A lysine on an exposed strand marks this site on the DUF91 domain-containing protein from Campylobacter. It offers a partner a charged tip, a greasy stem and a backbone ready for hydrogen bonding, and our 90-residue starting minibinder uses them all. Every structure and outcome here is computed, not measured in an experiment.

Target sequence: MEQFIDENKRYNKILVCENKVKLTLGCNGREFYKILIDTKDTSKLKNEIARCDYVIATTDLEGIIIYVELKGGDLQKAFDQILNTHNFLNEKFSKRYIAIAYTGTPEASSILQRNTIRFKKRSFQRPFTSTKALMLKYDLETQEISK

Starting binder: MEEIFAILRKFDLTPLEIIDERAPGIRELTFRFSKRAPAAALDNFFDDASEVLATYLKPGGYLSALDTETPDGGSIITFIANNSGLPRRR

Here is the predicted structure of the unmutated complex.
């Protein structure tokens, strides 16, 4: 995991935007890295190894990790890419979150239910999902990510 | 760039430094603010400027924005808009 940290920068606020969808994270005094997975290390892998583009993690590399997907329409594929990234990182963070901003689908409710159960078995918190814009923050009192 | 200056005026912000870097398909804008800049105004500028820059993204383009605290208590806000079509590097 440390091999993917671009530089040791500490952020107050992070925004990423792609596919006309966005995610913001208000860091509220907690320090996070934004981590890009180096695609050169995945050149041997096929398209089912497609991974989420962003991981946002507390700088202690122990507290909180957030798997981020900005997806055009295929919500199930976003969950699959997050699982692939989690399996690849083999990380030991105390709290694991999923954050997906997507353009919408009529099947979203069933996809969310199934994947909430699927990822709970891997010690993930309930996923955060939203159409168009997902606004998250670090809550100082609970030490959790919330909307 | 005139739209971004309008947002600065809207929130009564005067950056200490503005750096505008261009490469083919890539634009990086950096704004440095003193510790006296109000946090709420910086948050509003961050959000509004990000929305403006997002409207110029082509299909496959991406935007990132970061607010970093400087050692003296100020802020550096950086926007990177990438329409180059090249694989994401960072």
């Amino acid at each position: 995991m440390e091999q993917f940290i671009d530089e040791n920068k500490r952020y107050n606020k992070i925004l990423v935007c792609e596919n006309k969808v966005k995610l913001t994270l208000g860091c509220n005094g907690r320090e996070f890295y934004k981590i890009l997975i180096d695609t050169k290390d995945t050149s041997k892998l096929k398209n089912e190894i497609a991974r989420c583009d962003y991981v946002i993690a507390t700088t202690d590399l122990e507290g909180i990790i957030i798997y981020v997907e900005l997806k055009g329409g295929d919500l199930q594929k976003a969950f699959d890419q997050i699982l692939n990234t989690h399996n690849f990182l083999n990380e030991k963070f105390s709290k694991r979150y999923i954050a997906i901003a997507y353009t919408g689908t009529p099947e979203a409710s069933s996809i969310l239910q199934r994947n909430t159960i699927r990822f709970k078995k891997r010690s993930f918190q309930r996923p955060f999902t939203s159409t168009k814009a997902l606004m998250l923050k670090y809550d100082l009192e609970t030490q959790e990510i919330s909307k | 760039m005139e739209e971004i200056f309008a947002i600065l005026r809207k929130f009564d912000l005067t950056p200490l430094e503005i750096i505008d870097e261009r490469a083919p398909g890539i634009r990086e804008l950096t704004f440095r603010f003193s510790k006296r800049a109000p946090a709420a105004a910086l948050d509003n500028f961050f959000d509004d400027a990000s929305e403006v820059l997002a409207t110029y993204l082509k299909p496959g383009g991406y935007l990132s924005a970061l607010d970093t605290e400087t050692p003296d208590g100020g802020s550096i806000i950086t926007f990177i808009a990438n329409n180059s079509g090249l694989p994401r590097r960072r």

That lysine is the target's K13. The binder's third strand pairs with the target's backbone from N12 to C17, while its second helix covers target K13 and L15. In the binder's tail, R88 reaches target E18, L36, D53 and Y54. Each candidate is built on the best design so far and compared with it, and its swaps carry forward only if it ranks higher.

## Candidate 1: D47M, R88M, R90M

Three charged binder residues become methionine. D47 forms a salt bridge with target K13, R88 does so with target E18 and D53, and R90 grazes target D6 and L36. With these swaps included, the binder is predicted to fall far behind the starting design.

Those salt bridges vanish, M88 only brushes target L36, and M90 settles against target K34. Lost charge pairing is a likely cause, though no single swap can take the blame.

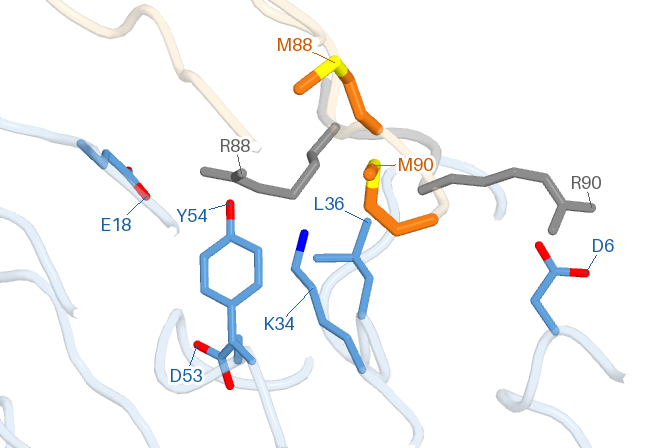
R88M and R90M near target E18, K34, L36, D53 and Y54, with old side chains in gray, new ones in orange and target residues in blue. Dashes in these pictures mark polar contacts in a single prediction; the text counts only contacts that most of the models share.

## Candidate 2: A54M

The binder's A54, on the second helix, just reaches target C17. When A54M is introduced, predicted binding is essentially unchanged.

The longer side chain rests on target C17 and K22, but binder L63 stops packing against C17. One contact may simply replace another.

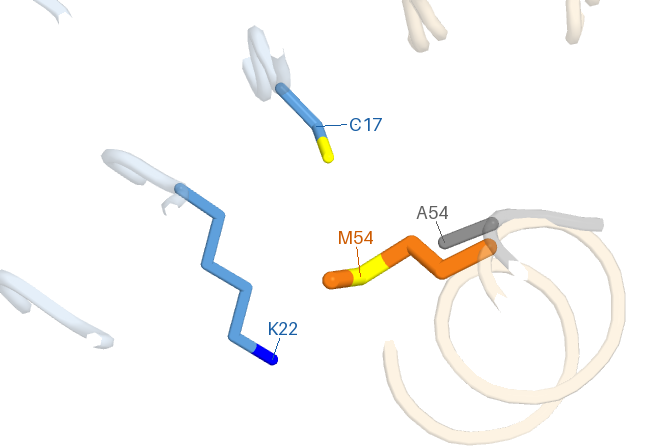
A54M beside target C17 and K22.

## Candidate 3: Y62H, D67I, R88Y

Binder Y62 leans on target E18, D67 pairs with the backbone of target N12 and K13, and R88 bridges to target E18 and D53. Computationally, the binder carrying all three swaps binds comparably to the starting design.

H62 hydrogen-bonds to target E18 and meets V16 and Y54. I67 keeps the backbone pairing, and binder T68 gains contact with target R10 and Y11. Y88 loses the arginine's salt bridges, so gains and losses may cancel.

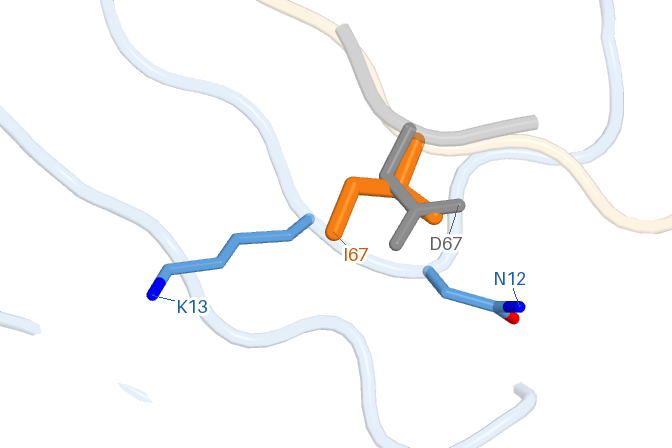
D67I beside target N12 and K13.

## Candidate 4: S64E, A65V, E69S

On the binder's pairing strand, S64 skims target L15 and K34, A65 packs against L15 and bonds to its backbone, and E69 lightly touches target R10 and N12. Together, the swaps seem to enhance predicted affinity, and this becomes the best design so far.

E64 forms a salt bridge with target K34 and a hydrogen bond with Y54. V65 keeps the alanine's contacts, and S69 hydrogen-bonds to target N12. Nearby, binder L66 and T68 gain packing while L63 loses it. The new polar contacts plausibly help, but the credit belongs to the set.

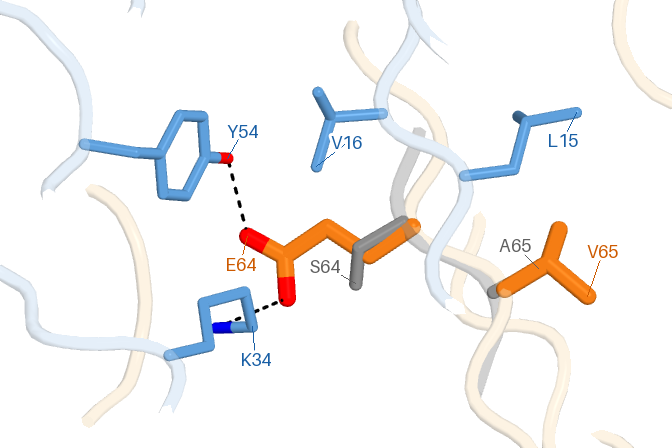
S64E and A65V with target L15, V16, K34 and Y54.

## Candidate 5: F46E

From the second helix, binder F46 lies across target K13, I14 and L15. Here it changes to glutamate, and what follows is a large predicted loss of binding.

The binder can no longer be placed reliably, so there are no new contacts to read. A carboxylate is probably a poor cover for a surface of hydrocarbon side chains, even with a lysine nearby.

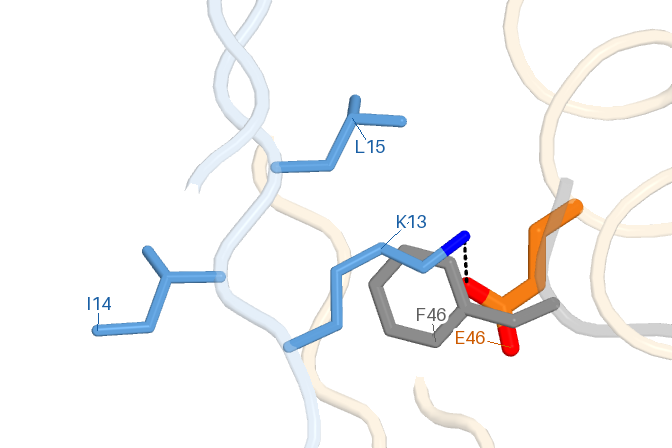
F46E with target K13, I14 and L15.

## Candidate 6: F46Q

The same binder ring, over target K13, I14 and L15, now becomes glutamine. The modelled complex binds far less tightly than the best design so far.

Again, no trustworthy arrangement emerges. Since glutamine is neutral, charge alone cannot explain both results. The likelier common cause is the loss of a large nonpolar ring.

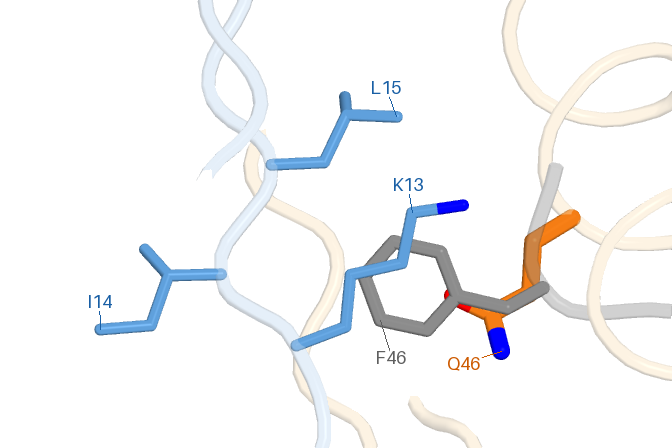
F46Q with target K13, I14 and L15.

## Candidate 7: L63K

Binder L63 pairs its backbone with that of target C17. As long as L63K is included, the binder is expected to underperform the best design so far.

K63 keeps that bond and even packs against C17, but binder S50 loses touch with target L15. A charge may sit uneasily beside this nonpolar patch, despite the added contact.

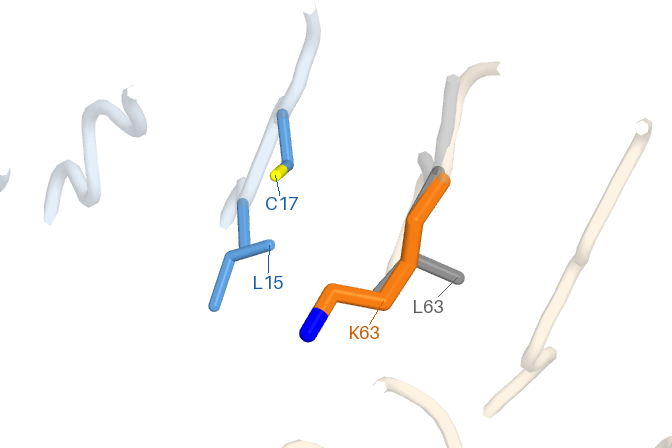
L63K beside target L15 and C17.

## Candidate 8: Y62R

The binder's Y62 rests against target E18. When arginine takes its place, computed binding stays about the same.

R62 also rests on E18, without forming a salt bridge, and binder E64 loses its hydrogen bond to target Y54. Merely placing opposite charges near each other does not seem to be enough.

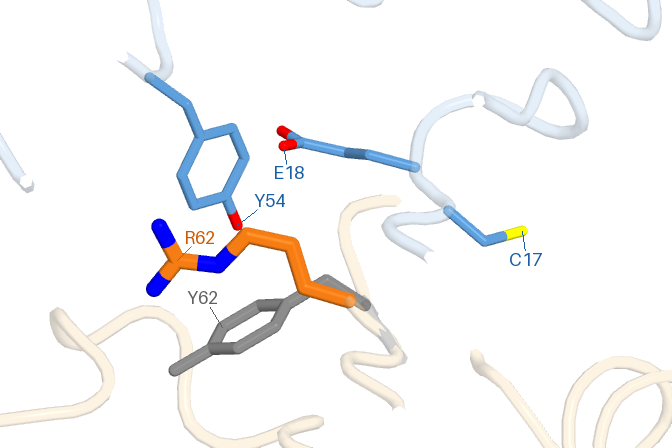
Y62R with target C17, E18 and Y54.

## Candidate 9: Y62Q, E64G, L66M

Binder Y62 touches target E18, E64 holds target K34 and Y54, and L66 nestles among target Y11, I14 and K34. In the computation, the binder with these swaps compares unfavorably with the best design so far.

Q62 adds a hydrogen bond to target E18, but G64 gives up the glutamate's contacts and M66 retains only target Y11. Binder R88 also loses its bridge to E18. Any of these losses could matter, as could glycine's tendency to loosen a strand.

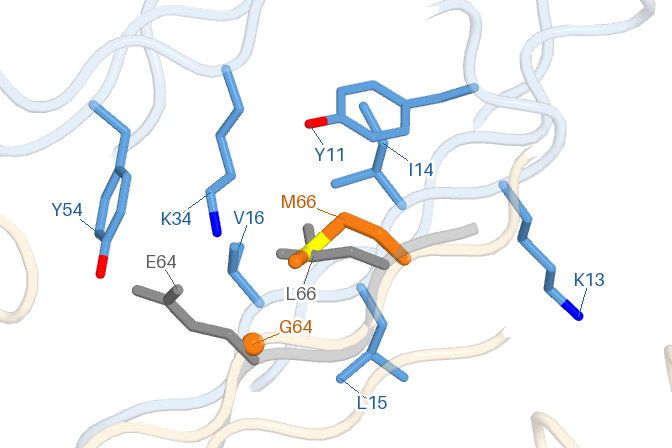
L66M and E64G with target Y11, I14, K34 and Y54.

## Candidate 10: Y62E

Glutamate replaces the binder tyrosine that lies against target E18. The swap appears to diminish predicted affinity.

E62 still touches E18, now bringing like charges together, and binder E64 loses its hold on target Y54. Since arginine is tolerated here, repulsion is a better explanation than the missing ring.

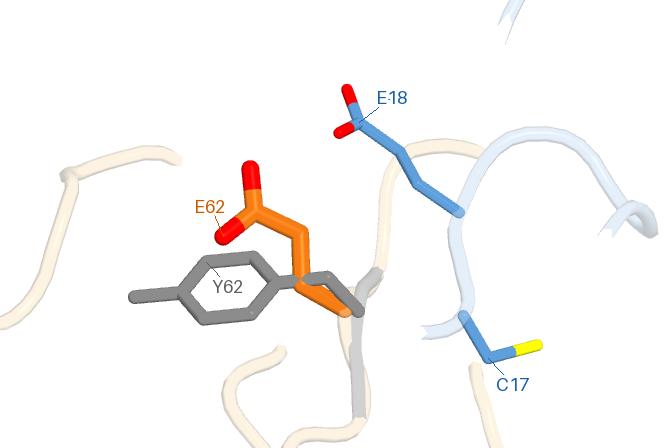
Y62E beside target C17 and E18.

## Candidate 11: D43A, L66I, R90N

Binder D43 forms a salt bridge with target K13, and L66 contacts target Y11, I14 and K34. In the current model, R90 lies against target D6, E7 and L36, bridging to E7. All three are changed, and the predicted result is severely impaired binding.

A43 hardly reaches target K13, I66 keeps only target Y11, and N90 makes a backbone hydrogen bond to target K77. Binder F46 also slips off target I14. Lost salt bridges and poorer packing may both contribute.

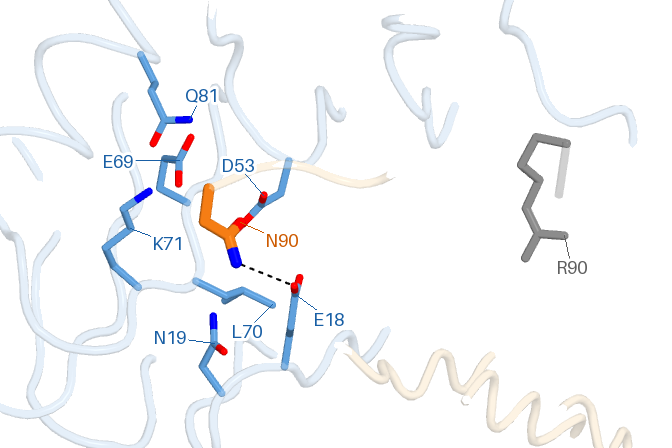
R90N, with the old binder laid onto the new pose, and target E18, N19, D53, E69, L70, K71 and Q81.

## Candidate 12: D67M

Binder D67 pairs with the backbone of target N12 and K13 and lies against K13. The D67M variant is predicted to bind more tightly, and it becomes the best design so far.

M67 makes the same kinds of contact, so these do not readily explain the gain. Methionine may suit a strand, and the lysine's hydrocarbon stem, better than aspartate does. Elsewhere, binder E64 and R90 gain packing on target K34 and F4 respectively, while T68 leaves target Y11.

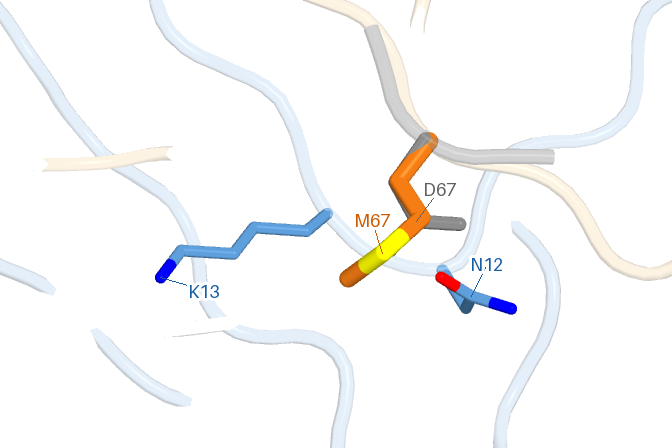
D67M beside target N12 and K13.

## Candidate 13: V65W, R88L, R90E

Binder V65 sits on target L15, R88 engages target E18, L36 and Y54, and R90 now hydrogen-bonds with target F4, I5 and K9. With these swaps in place, the binder is predicted to trail the best design so far by a wide margin.

The model finds no convincing way to dock it. Tryptophan may crowd the paired strands, and a tail stripped of these arginines may fit its acidic surroundings poorly, but the effects cannot be separated.

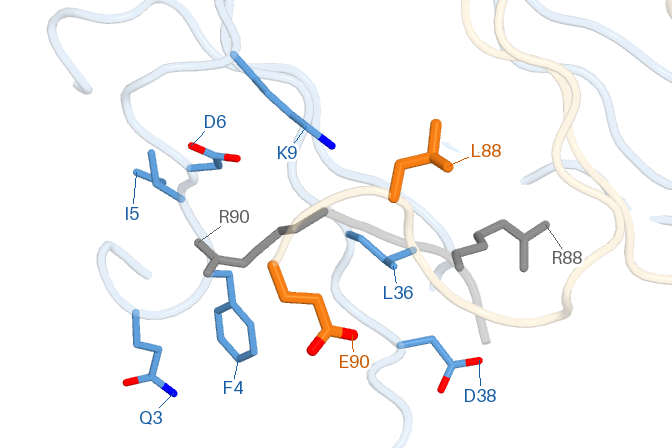
R90E and R88L with target F4, I5, D6, K9, L36 and D38.

## Candidate 14: E51K, R88I, R90S

Binder E51 forms a salt bridge with target K22, R88 forms one with target E18, and R90 holds the backbone of target F4 and I5. When the three swaps are introduced, modelled binding weakens.

Neither K51 nor I88 keeps a lasting contact, and S90 only grazes target K9. Binder S50 and E64 also let go of target L15 and Y54 respectively. Losing charge pairs in both helix and tail is a plausible cause.

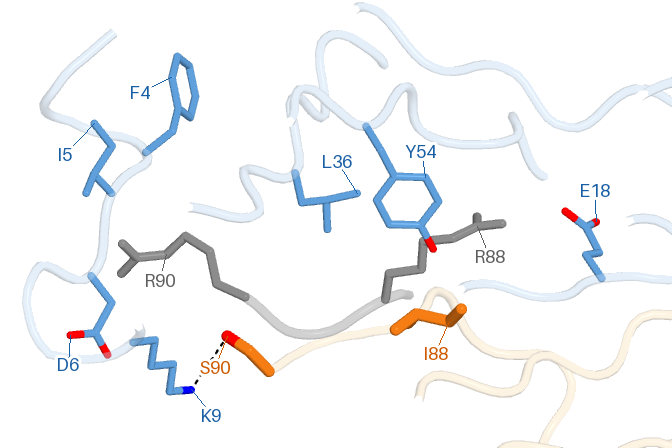
R90S and R88I with target F4, I5, K9, E18, L36 and Y54.

## Candidate 15: L66A

Binder L66 fills the space among target Y11, I14 and K34. Computationally, the alanine variant binds much worse than the best design so far.

A66 reaches only target Y11. Methionine and isoleucine lose the same I14 and K34 contacts in earlier candidates, but here the swap stands alone. That suggests leucine's size and shape both matter.

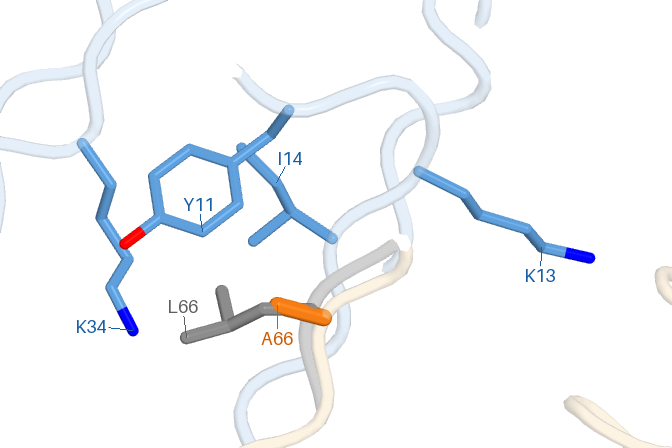
L66A with target Y11, K13, I14 and K34.

## Candidate 16: T68Q

Binder T68 hydrogen-bonds to the backbone of target R10. Swapping in glutamine seems to leave predicted affinity intact.

Q68 bonds to the backbone of target N8 instead and leans on Y11, apparently an even trade.

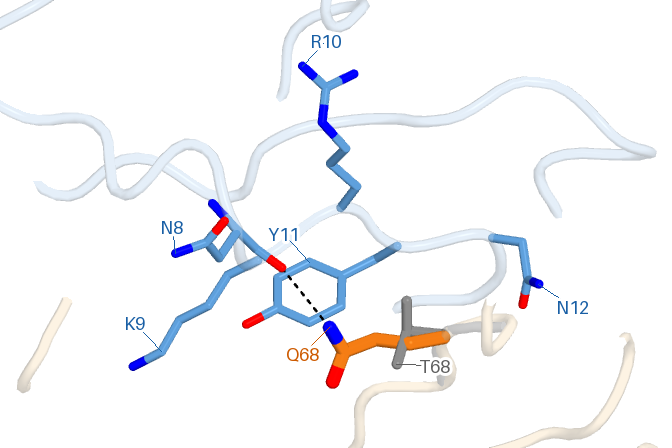
T68Q with target N8, R10 and Y11.

## Candidate 17: D43E

The binder's D43, a salt-bridge partner of target K13, is lengthened to glutamate. No net effect on binding follows in the prediction.

E43 keeps the bridge and adds some packing against the lysine. The charge probably matters more than the exact reach.

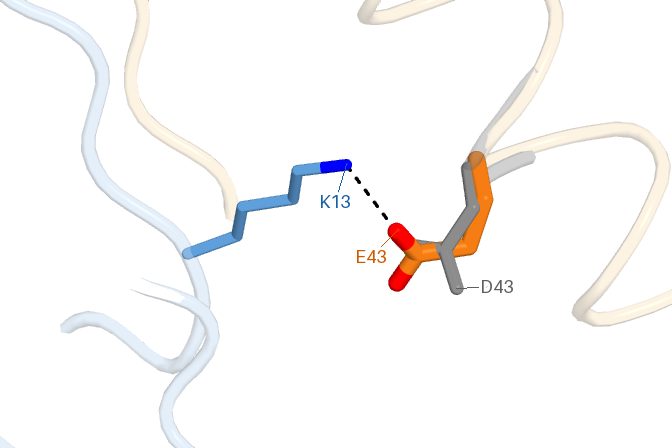
D43E beside target K13.

## Candidate 18: T68E

Glutamate replaces binder T68, which bonds to the backbone of target R10. The resulting complex is predicted to hold about as tightly as the best design so far.

E68 drops that hydrogen bond and rests on target Y11. Along with T68Q, this suggests a forgiving position.

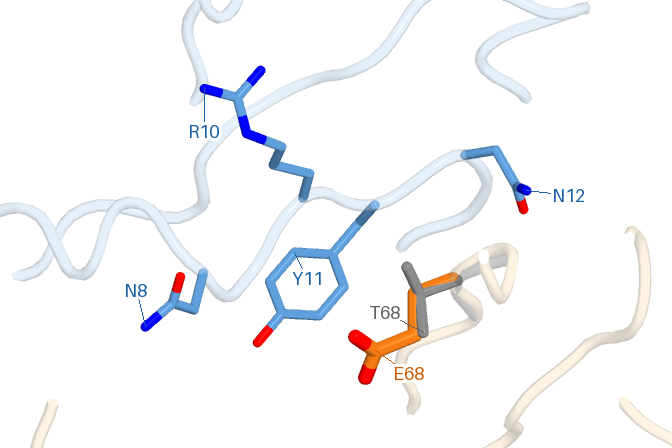
T68E with target N8, R10, Y11 and N12.

## What this target wants

The overall best is candidate 12, which carries S64E, A65V, D67M and E69S. Its predicted binding ranks far above that of the starting design, and its interface is modelled with confidence.

Final binder: MEEIFAILRKFDLTPLEIIDERAPGIRELTFRFSKRAPAAALDNFFDDASEVLATYLKPGGYLEVLMTSTPDGGSIITFIANNSGLPRRR

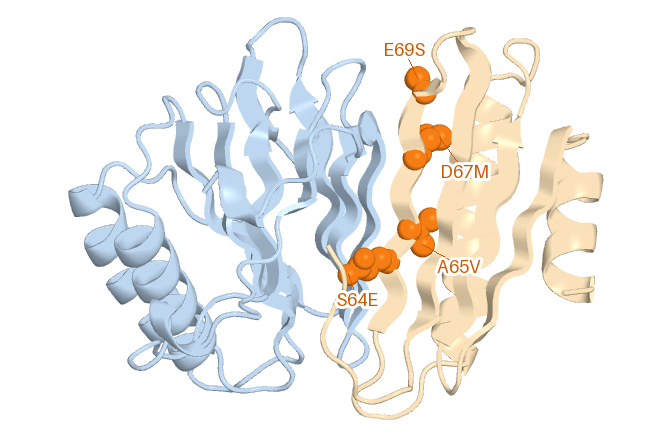
The whole final complex, with the target in pale blue, the binder in pale orange and side chains that differ from the start as orange spheres.

The predictions favor a binder strand that pairs with the target's backbone from N12 to C17, supported by well-fitted nonpolar side chains. The clearest anchors are binder F46, over target K13, I14 and L15, and binder L66, among target Y11, I14 and K34. Methionine is preferred to aspartate at binder position 67, and leucine to lysine at 63.

Around that core, the favored design matches charges: binder D43 and D47 with target K13, E51 with target K22, E64 with target K34, and R88 with target E18. The evidence for these pairs, as for binder V65 and S69, comes mostly from grouped swaps, and one candidate loses R88 at no net cost.

There is room for glutamate at binder position 43, methionine at 54, arginine at 62, and glutamine or glutamate at 68, though none brings a predicted gain. The predictions argue against a polar residue at 46, a small one at 66, an acid at 62 facing target E18, and removing several salt-bridging residues at once.